# Mutating a nanobody against a DUF982 protein

The target was a DUF982 domain-containing protein from Rhizobiaceae.

Target sequence: MTTHKTGKWLRAVFVEIEFEEETAVLQIDNTREAAECLSNLWPYDDGIEFLNAVRLCSAAMDGRTDDESARVAFMAAAMEADIAVPIH

Starting nanobody, numbered sequentially rather than by an antibody scheme: DVQLVESGGGLVQAGGSLRLSCAASGFTFSDYFMYWGRQAPGKGREWVSGISGGGSSIAYASSVKGRFTISRDNAKNTLYLQMNNLKPEDTALYYCARYTREGGERHSYWGQGTQVTVSS

Backbone model:
């Protein structure tokens, strides 16, 4: 199995995650961390964009697609879940 | 079996510092988002701070931002919380936890905790 050493994105995606009674913004700037966020923290697990992001992050970590494709899919999933945060 | 063992708590005067540690075993530590929570006497659990498996995504509760620093050492399977400028309201049982999602719901595995007592 080949582990992709880097999956860093040129532009981060910021997501708003609810923790207990707090809401926090996480900066996601690589594919591995995006995959972790989808699997550990996502508010839903059945959205079309969510499932596509899981698939593309997995593919990028396996070297079967590029990290920018994973980033775009992750951003779409965040927008679907209404947790994407505008970047300044 | 997942095990999380906290240490480093104690009695400290207001304004002081403590560093908590959480030794993790029974899972691939670097794959999981980890967090610290706390529970004060007579209150519900409060989320304090979380950190991604690779350490690049970090978040803090507003009540501790600027005073606490979360970190991890994946080579030692250890999670840390550096607590500075401690206040009496930080008095609580502090526990580390691992998030996971099972059956469409988020679940937490947590340790038994370490007591932090801040005197005025």
């Amino acid at each position: 199995m080949t582990t992709h050493k880097t999956g860093k994105w040129l532009r981060a995606v910021f997501v708003e995650i609810e923790f207990e009674e707090e809401t926090a913004v996480l900066q996601i700037d690589n594919t591995r961390e995006a995959a972790e966020c989808l699997s550990n923290l996502w508010p839903y697990d059945d959205g079309i964009e969510f499932l596509n992001a899981v698939r593309l992050c997995s593919a990028a970590m396996d070297g079967r697609t590029d990290d920018e494709s994973a980033r775009v899919a992750f951003m779409a999933a965040a927008m679907e879940a209404d947790i994407a945060v505008p970047i300044h | 079996d997942v095990q999380l063992v906290e240490s480093g708590g104690g009695l400290v005067q207001a304004g002081g510092s403590l560093r908590l540690s959480c030794a993790a075993s029974g899972f691939t530590f670097s794959d999981y988002f980890m967090y610290w929570g706390r529970q004060a006497p007579g209150k519900g659990r409060e989320w304090v701070s979380g950190i991604s498996g690779g350490g690049s995504s970090i978040a803090y509760a507003s009540s501790v931002k600027g005073r606490f620093t979360i970190s991890r050492d994946n080579a030692k399977n250890t999670l840390y919380l550096q607590m500075n400028n401690l206040k009496p309201e930080d008095t609580a049982l502090y526990y580390c936890a691992r998030y996971t999602r099972e059956g469409g719901e988020r679940h937490s595995y947590w340790g038994q905790g370490t007591q932090v007592t801040v005197s005025s």

All structures and binding outcomes described here were computed, not measured.

## Y to I at position 99

Changing Y to I at position 99, in the nanobody's CDR3 loop, was predicted to improve binding. Both side chains rested against the target's hydrophobic F19 and L41, so the smaller, branched isoleucine may simply have fitted better. Nearby, binder R101 gained packing against target S39 and N40, while binder F33 lost a backbone hydrogen bond to N40. The mutation was kept.

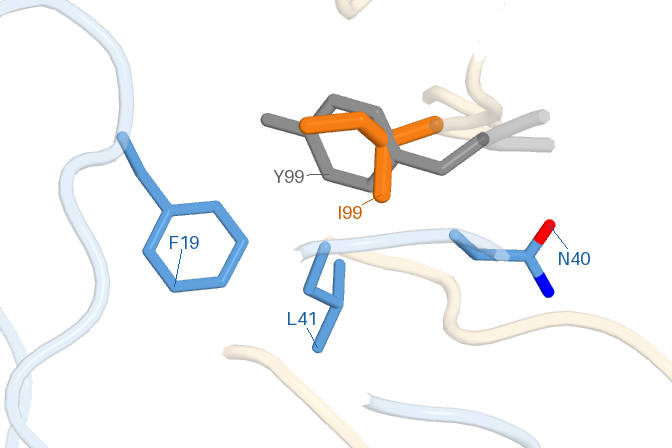
Y to I at position 99, with the old side chain in gray, the new one in orange, and target F19, N40 and L41 in blue. Each close-up shows one of several predicted models, with close polar atoms joined by dashes; the description keeps to bonds found in a majority of the models.

## R to P at position 106

The modelled interface deteriorated with R to P at position 106, in CDR3. Arginine had hydrogen-bonded to the backbone of target E18 and L41 and lain against L41. Proline, which cannot donate hydrogen bonds, packed against target W42 instead. A new backbone bond from binder D31 to target N40 evidently did not compensate, and arginine stayed.

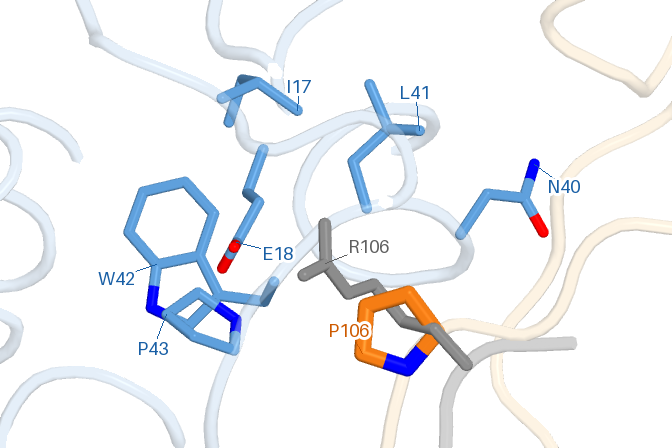
R to P at position 106, beside target E18, L41 and W42.

## F to Y at position 33, S to T at 57 and S to A at 108

Together, F to Y at position 33 (CDR1), S to T at position 57 (CDR2) and S to A at position 108 (CDR3) were predicted to be beneficial. The ring at 33 still met target F19, L26 and L41, though its backbone bond to E36 disappeared. T57 kept a hydrogen bond to target E33 and traded one to the Q27 backbone for packing against L26. Position 108 made no lasting contact either way.

Binder Y35 and W110 also engaged target E20, while binder S56 lost its backbone bond to E33. This mutant could not show which mutation deserved credit, and all three were carried forward.

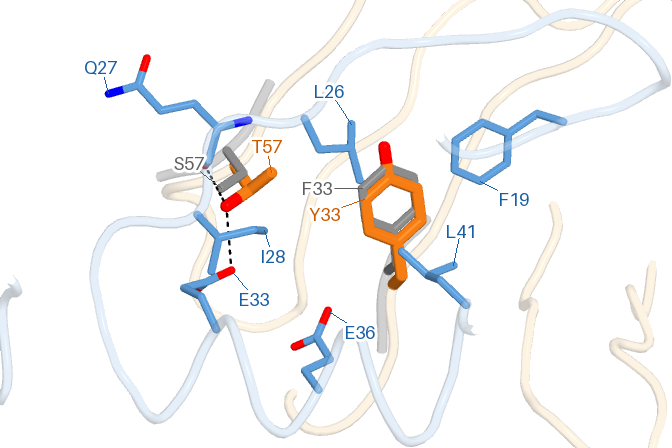
F to Y at position 33 and S to T at position 57, with target F19, L26, E33 and L41.

## R to T at position 106

With R to T at position 106, the nanobody was far less likely to bind, by the model. In the best design so far, arginine bonded to the target's E18 backbone and lay against L41 and W42. Threonine was probably too short to do both. The mutant could not be placed reliably and was dropped.

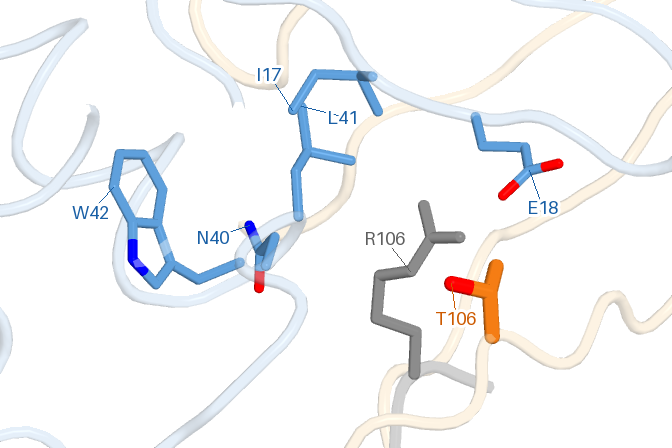
R to T at position 106, near target E18, L41 and W42.

## A to L at position 59

A to L at position 59, in CDR2, was predicted to be strongly deleterious. Alanine had only grazed the target strand at A24, V25 and L26, and leucine yielded no trustworthy binding arrangement. A light contact need not mean spare room, and the larger side chain may have crowded the strand. Alanine was retained.

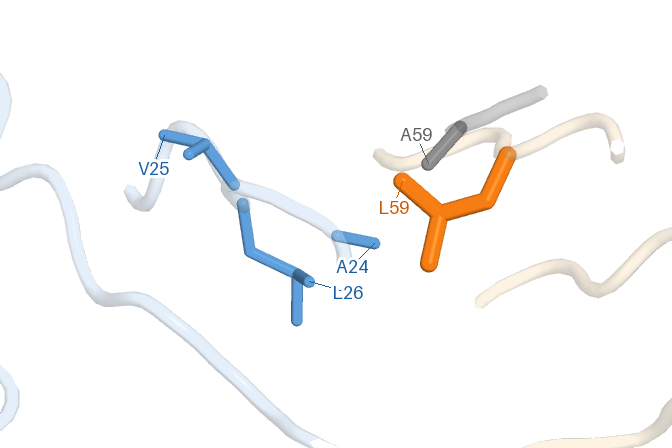
A to L at position 59, alongside target A24, V25 and L26.

## R to N at position 106

Mutating R to N at position 106 was predicted to impair binding severely. No dependable complex emerged, and the mutation was discarded. Asparagine can donate hydrogen bonds, but it lacks arginine's charge and probably the reach to link the target's E18 backbone with L41 and W42.

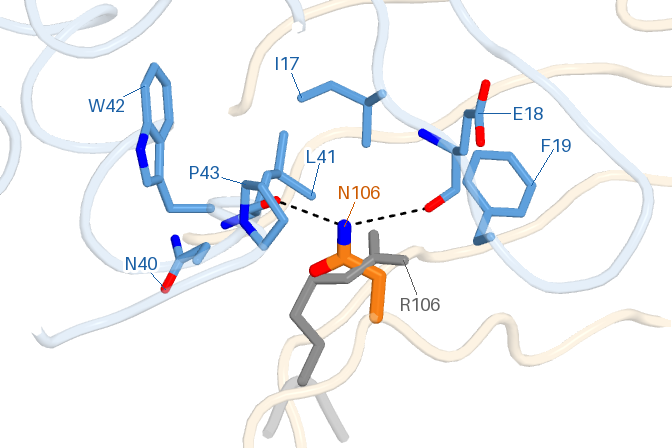
R to N at position 106, with target E18, F19, L41 and W42.

## I to L at position 99

By the model, I to L at position 99 made binding less likely. Leucine still touched target F19 and L41, but the hydrogen bond from binder W110 to target E20 was lost. Because these side chains are isomers, the result suggested that shape mattered beyond hydrophobicity alone. Isoleucine stayed.

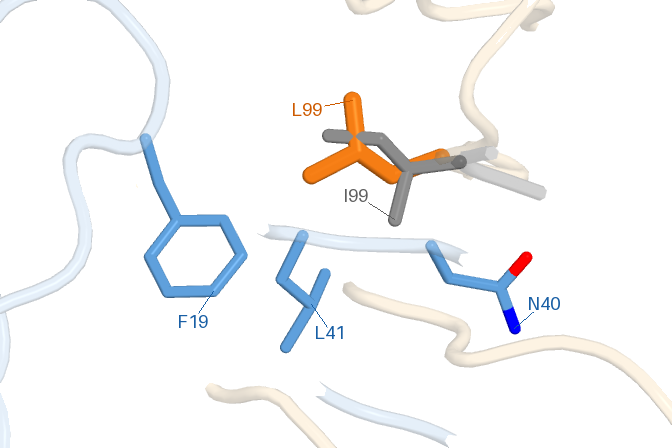
I to L at position 99, beside target F19, N40 and L41.

## G to R at position 55

The modelled interface improved with G to R at position 55, in CDR2. Glycine had made no persistent contact, and arginine only brushed target E33, so the contacts did not explain the gain. Longer-range attraction to the acidic helix bearing E33 and E36 was one possibility. This mutant became the best design so far.

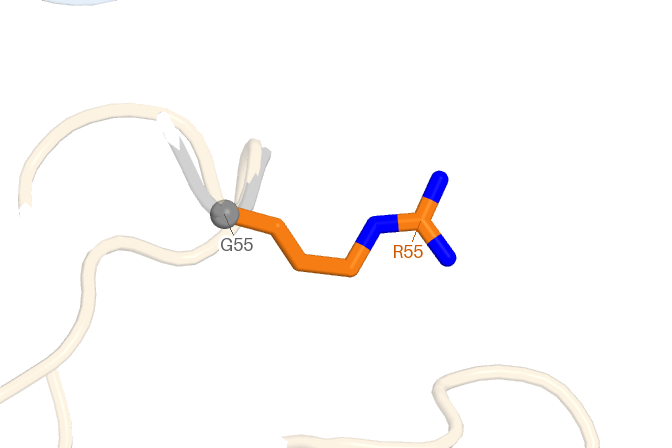
G to R at position 55, with no target residue close enough to be drawn.

## R to N at position 106, alongside R55

Repeated with R55 present, R to N at position 106 was again predicted to be highly deleterious. The model found no convincing placement, suggesting that the added charge in CDR2 could not replace R106's contacts with target E18, L41 and W42. The mutant was set aside.

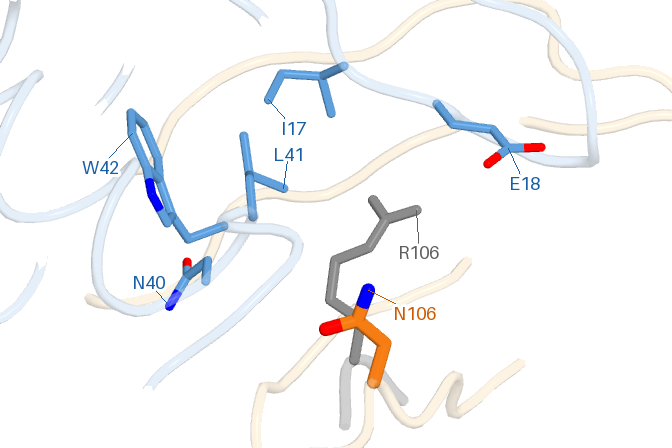
R to N at position 106, laid onto the earlier design's pose near target E18, L41 and W42.

## I to Y at position 99, R to L at 101 and R to N at 106

A CDR3 mutant combining I to Y at position 99, R to L at position 101 and R to N at position 106 was much less likely to bind, by the model. It had no reliable bound structure and was dropped. Binder R101 had bonded to the backbone of target S39 and W42, packed against W42, Y44 and D45, and formed a salt bridge with D45. Leucine cannot form that bridge, but the other two mutations were already disfavored, so its share was unclear.

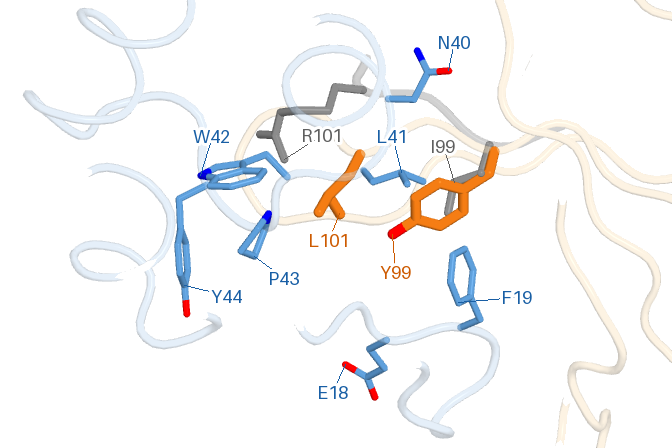
R to L at position 101 and I to Y at position 99, laid onto the earlier pose with target F19, L41, W42 and Y44.

## S to D at position 56, R to K at 101 and R to L at 106

Combining S to D at position 56 (CDR2), R to K at position 101 and R to L at position 106 was predicted to impair binding greatly. Serine had hydrogen-bonded to target E33, which aspartate might repel. Lysine kept the charge at 101 with fewer hydrogen-bond donors, and leucine's side chain could not bond to the target's E18 backbone. These effects could not be separated, and the mutant, lacking a credible complex, was discarded.

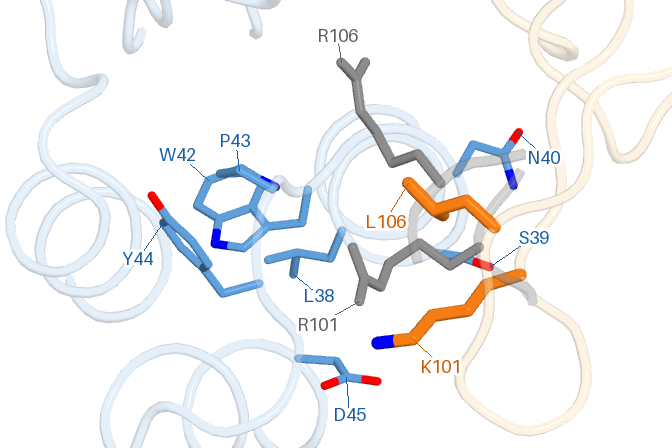
R to K at position 101 and R to L at position 106, laid onto the earlier pose with target S39, W42, Y44 and D45.

## G to H at position 53

The modelled interface deteriorated sharply with G to H at position 53, in CDR2. Glycine's backbone had hydrogen-bonded to target E36, whereas the mutant's placement was uncertain. That close approach to the helix probably left no room for a ring, and glycine was kept.

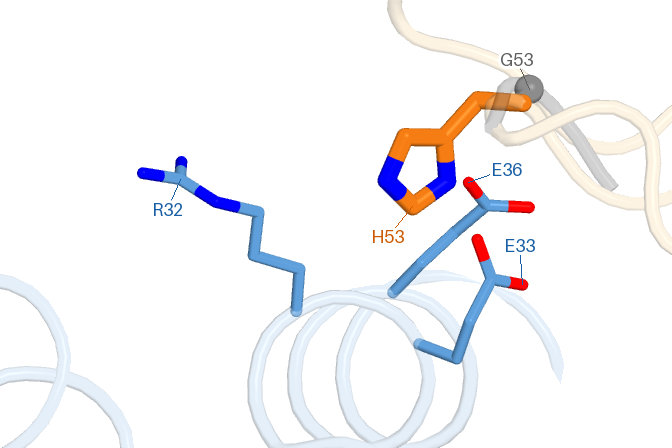
G to H at position 53, laid onto the earlier pose beside target R32, E33 and E36.

## S to H at position 52

S to H at position 52, also in CDR2, was predicted to be very deleterious. Serine had hydrogen-bonded to target E33. Histidine instead leaned on E33 and bonded to target E36 and the Q27 backbone. Other contacts formed too, but binder Y33 and Y35 both lost their packing against target F19, and Y35 switched its hydrogen bond from target E20 to E22. The bulkier residue may have gained local contacts by shifting the binder away from F19. Serine stayed.

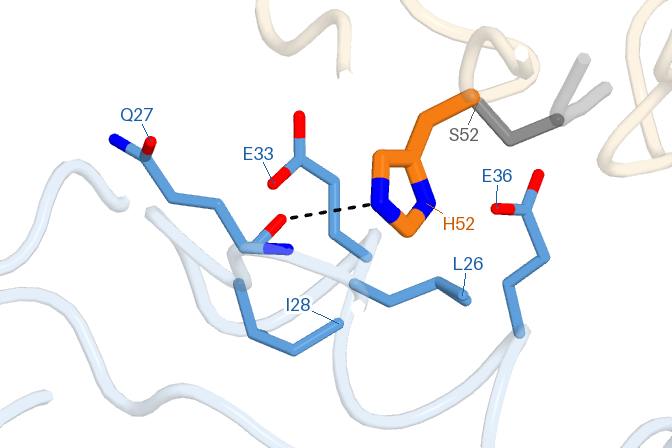
S to H at position 52, with target Q27, E33 and E36.

## T to S at position 57

Reverting T to S at position 57 was predicted to impair binding. Serine regained its bond to the target's Q27 backbone and held E33 through its own backbone, but no longer packed against L26. Binder Y33 picked up contact with L26, while binder W110 lost its bond to target E20. This isolated one of the three earlier joint mutations and suggested that threonine's extra methyl group was useful, so T57 remained.

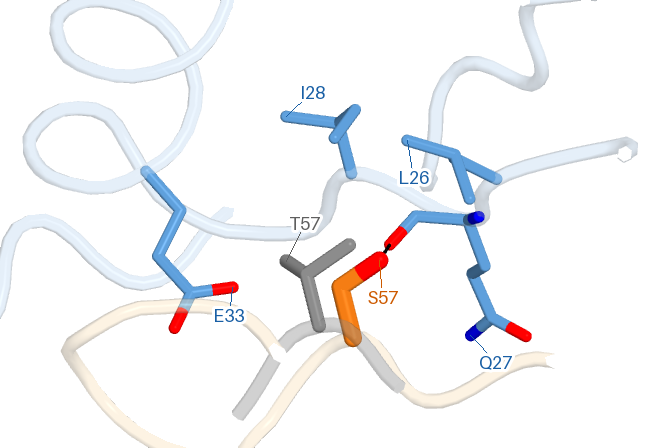
T to S at position 57, near target L26, Q27, I28 and E33.

## S to G at position 52

The mutant with S to G at position 52 was less likely to bind, by the model. Without the hydroxyl that had bonded to target E33, glycine only skimmed E33 and E36. Binder G54 gained a backbone bond to E33, but binder T100 lost its bond to target N40. Taken with the histidine result, this suggested a need for a small, polar side chain, and serine was retained.

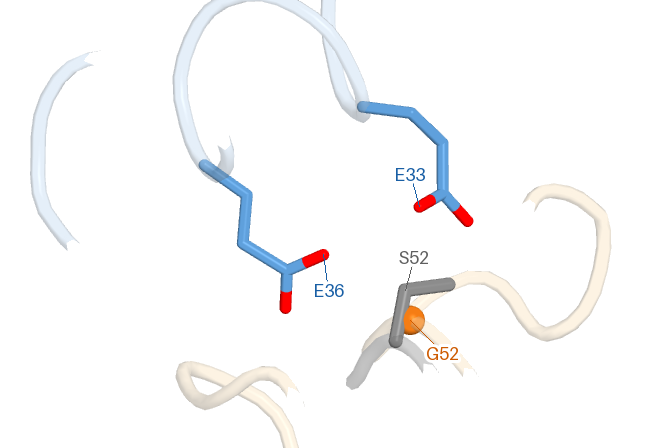
S to G at position 52, beside target E33 and E36.

## Y to K at position 33, T to I at 100 and R to I at 106

Y to K at position 33, T to I at position 100 (CDR3) and R to I at position 106 were jointly predicted to be severely deleterious. They removed the ring lying against target F19 and L41, a polar partner of N40, and the arginine reaching E18. The model could not settle on a complex. Losing R106 might alone have explained that, and none of the mutations was kept.

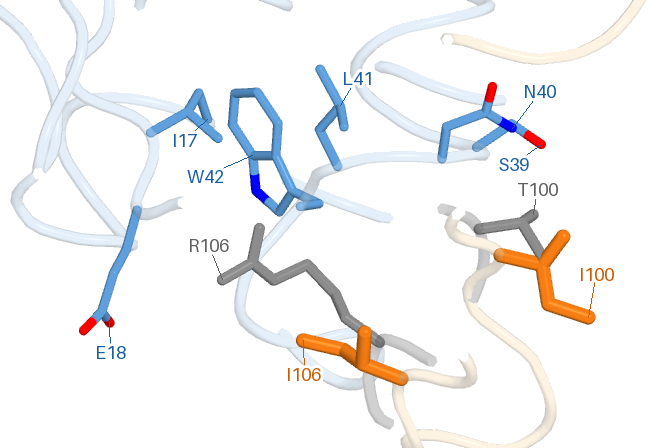
R to I at position 106 and T to I at position 100, laid onto the earlier pose with target E18, N40, L41 and W42.

## Y to R at position 32, Y to F at 33 and R to F at 106

Binding became far less likely, by the model, with Y to R at position 32 (CDR1), Y to F at position 33 and R to F at position 106. Binder Y32 had only lightly touched target E36 and N40, and F33 had been accommodated in earlier designs. Losing R106's bond to target E18 was therefore a plausible cause, though not an isolated one. The mutant had no well-defined placement and was dropped.

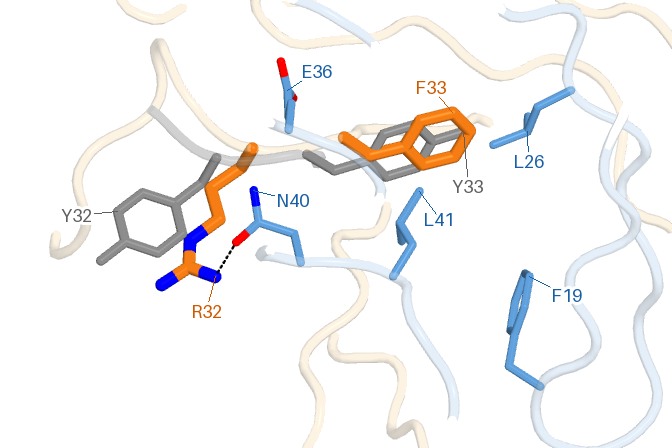
Y to F at position 33 and Y to R at position 32, with target F19, E36, N40 and L41.

## R to D at position 101

Changing R to D at position 101 was predicted to impair binding drastically. Arginine had stretched along target W42 and Y44 and paired with D45. The short, negative aspartate probably lost that packing and repelled D45. No reliable complex was found, and arginine stayed.

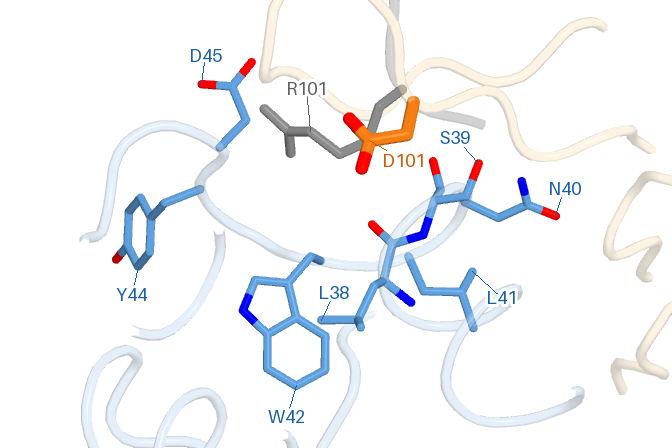
R to D at position 101, laid onto the earlier pose near target S39, W42, Y44 and D45.

## The resulting design

The best design overall carried F to Y at position 33, G to R at position 55, S to T at position 57, Y to I at position 99 and S to A at position 108. By the model, it was far more likely to bind than the starting nanobody, although its interface was predicted with only moderate confidence.

Final sequence: DVQLVESGGGLVQAGGSLRLSCAASGFTFSDYYMYWGRQAPGKGREWVSGISGGRSTIAYASSVKGRFTISRDNAKNTLYLQMNNLKPEDTALYYCARITREGGERHAYWGQGTQVTVSS

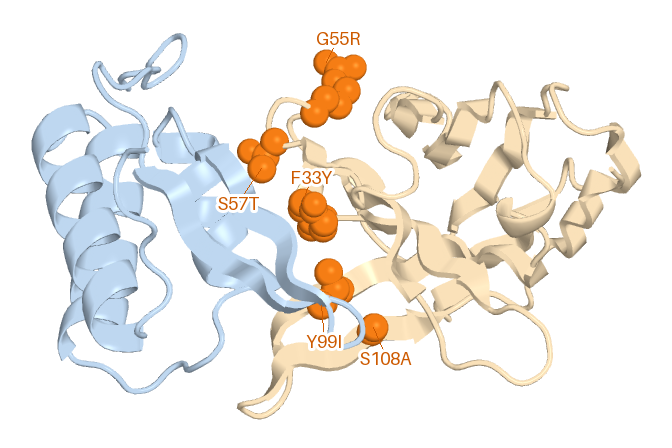
The whole final complex, with the target in pale blue, the binder in pale orange and the side chains that differ from the start as orange spheres.

## What this target wants from a binder

The predictions favored two long, positive side chains in CDR3: R101 to pair with target D45, and R106 to reach the E18 backbone while covering L41 and W42. Against the target's hydrophobic F19 and L41, they favored isoleucine at 99 over leucine or tyrosine, accompanied by an aromatic ring at 33.

Binder Y35 and framework W47 also covered F19. Target E20 drew a salt bridge from binder R45 and hydrogen bonds from Y35, Y95 and W110, although none of these positions was tested by mutation.

Facing the target's acidic helix, the predictions favored small CDR2 residues able to hydrogen-bond: serine at 52, glycine at 53 through its backbone, and threonine at 57, which also met target L26. Arginine was preferred to glycine at 55, for uncertain reasons.

They argued against replacing R106, reversing the charge at 101, removing the hydroxyl at 52, and adding bulk at 52, 53 or 59.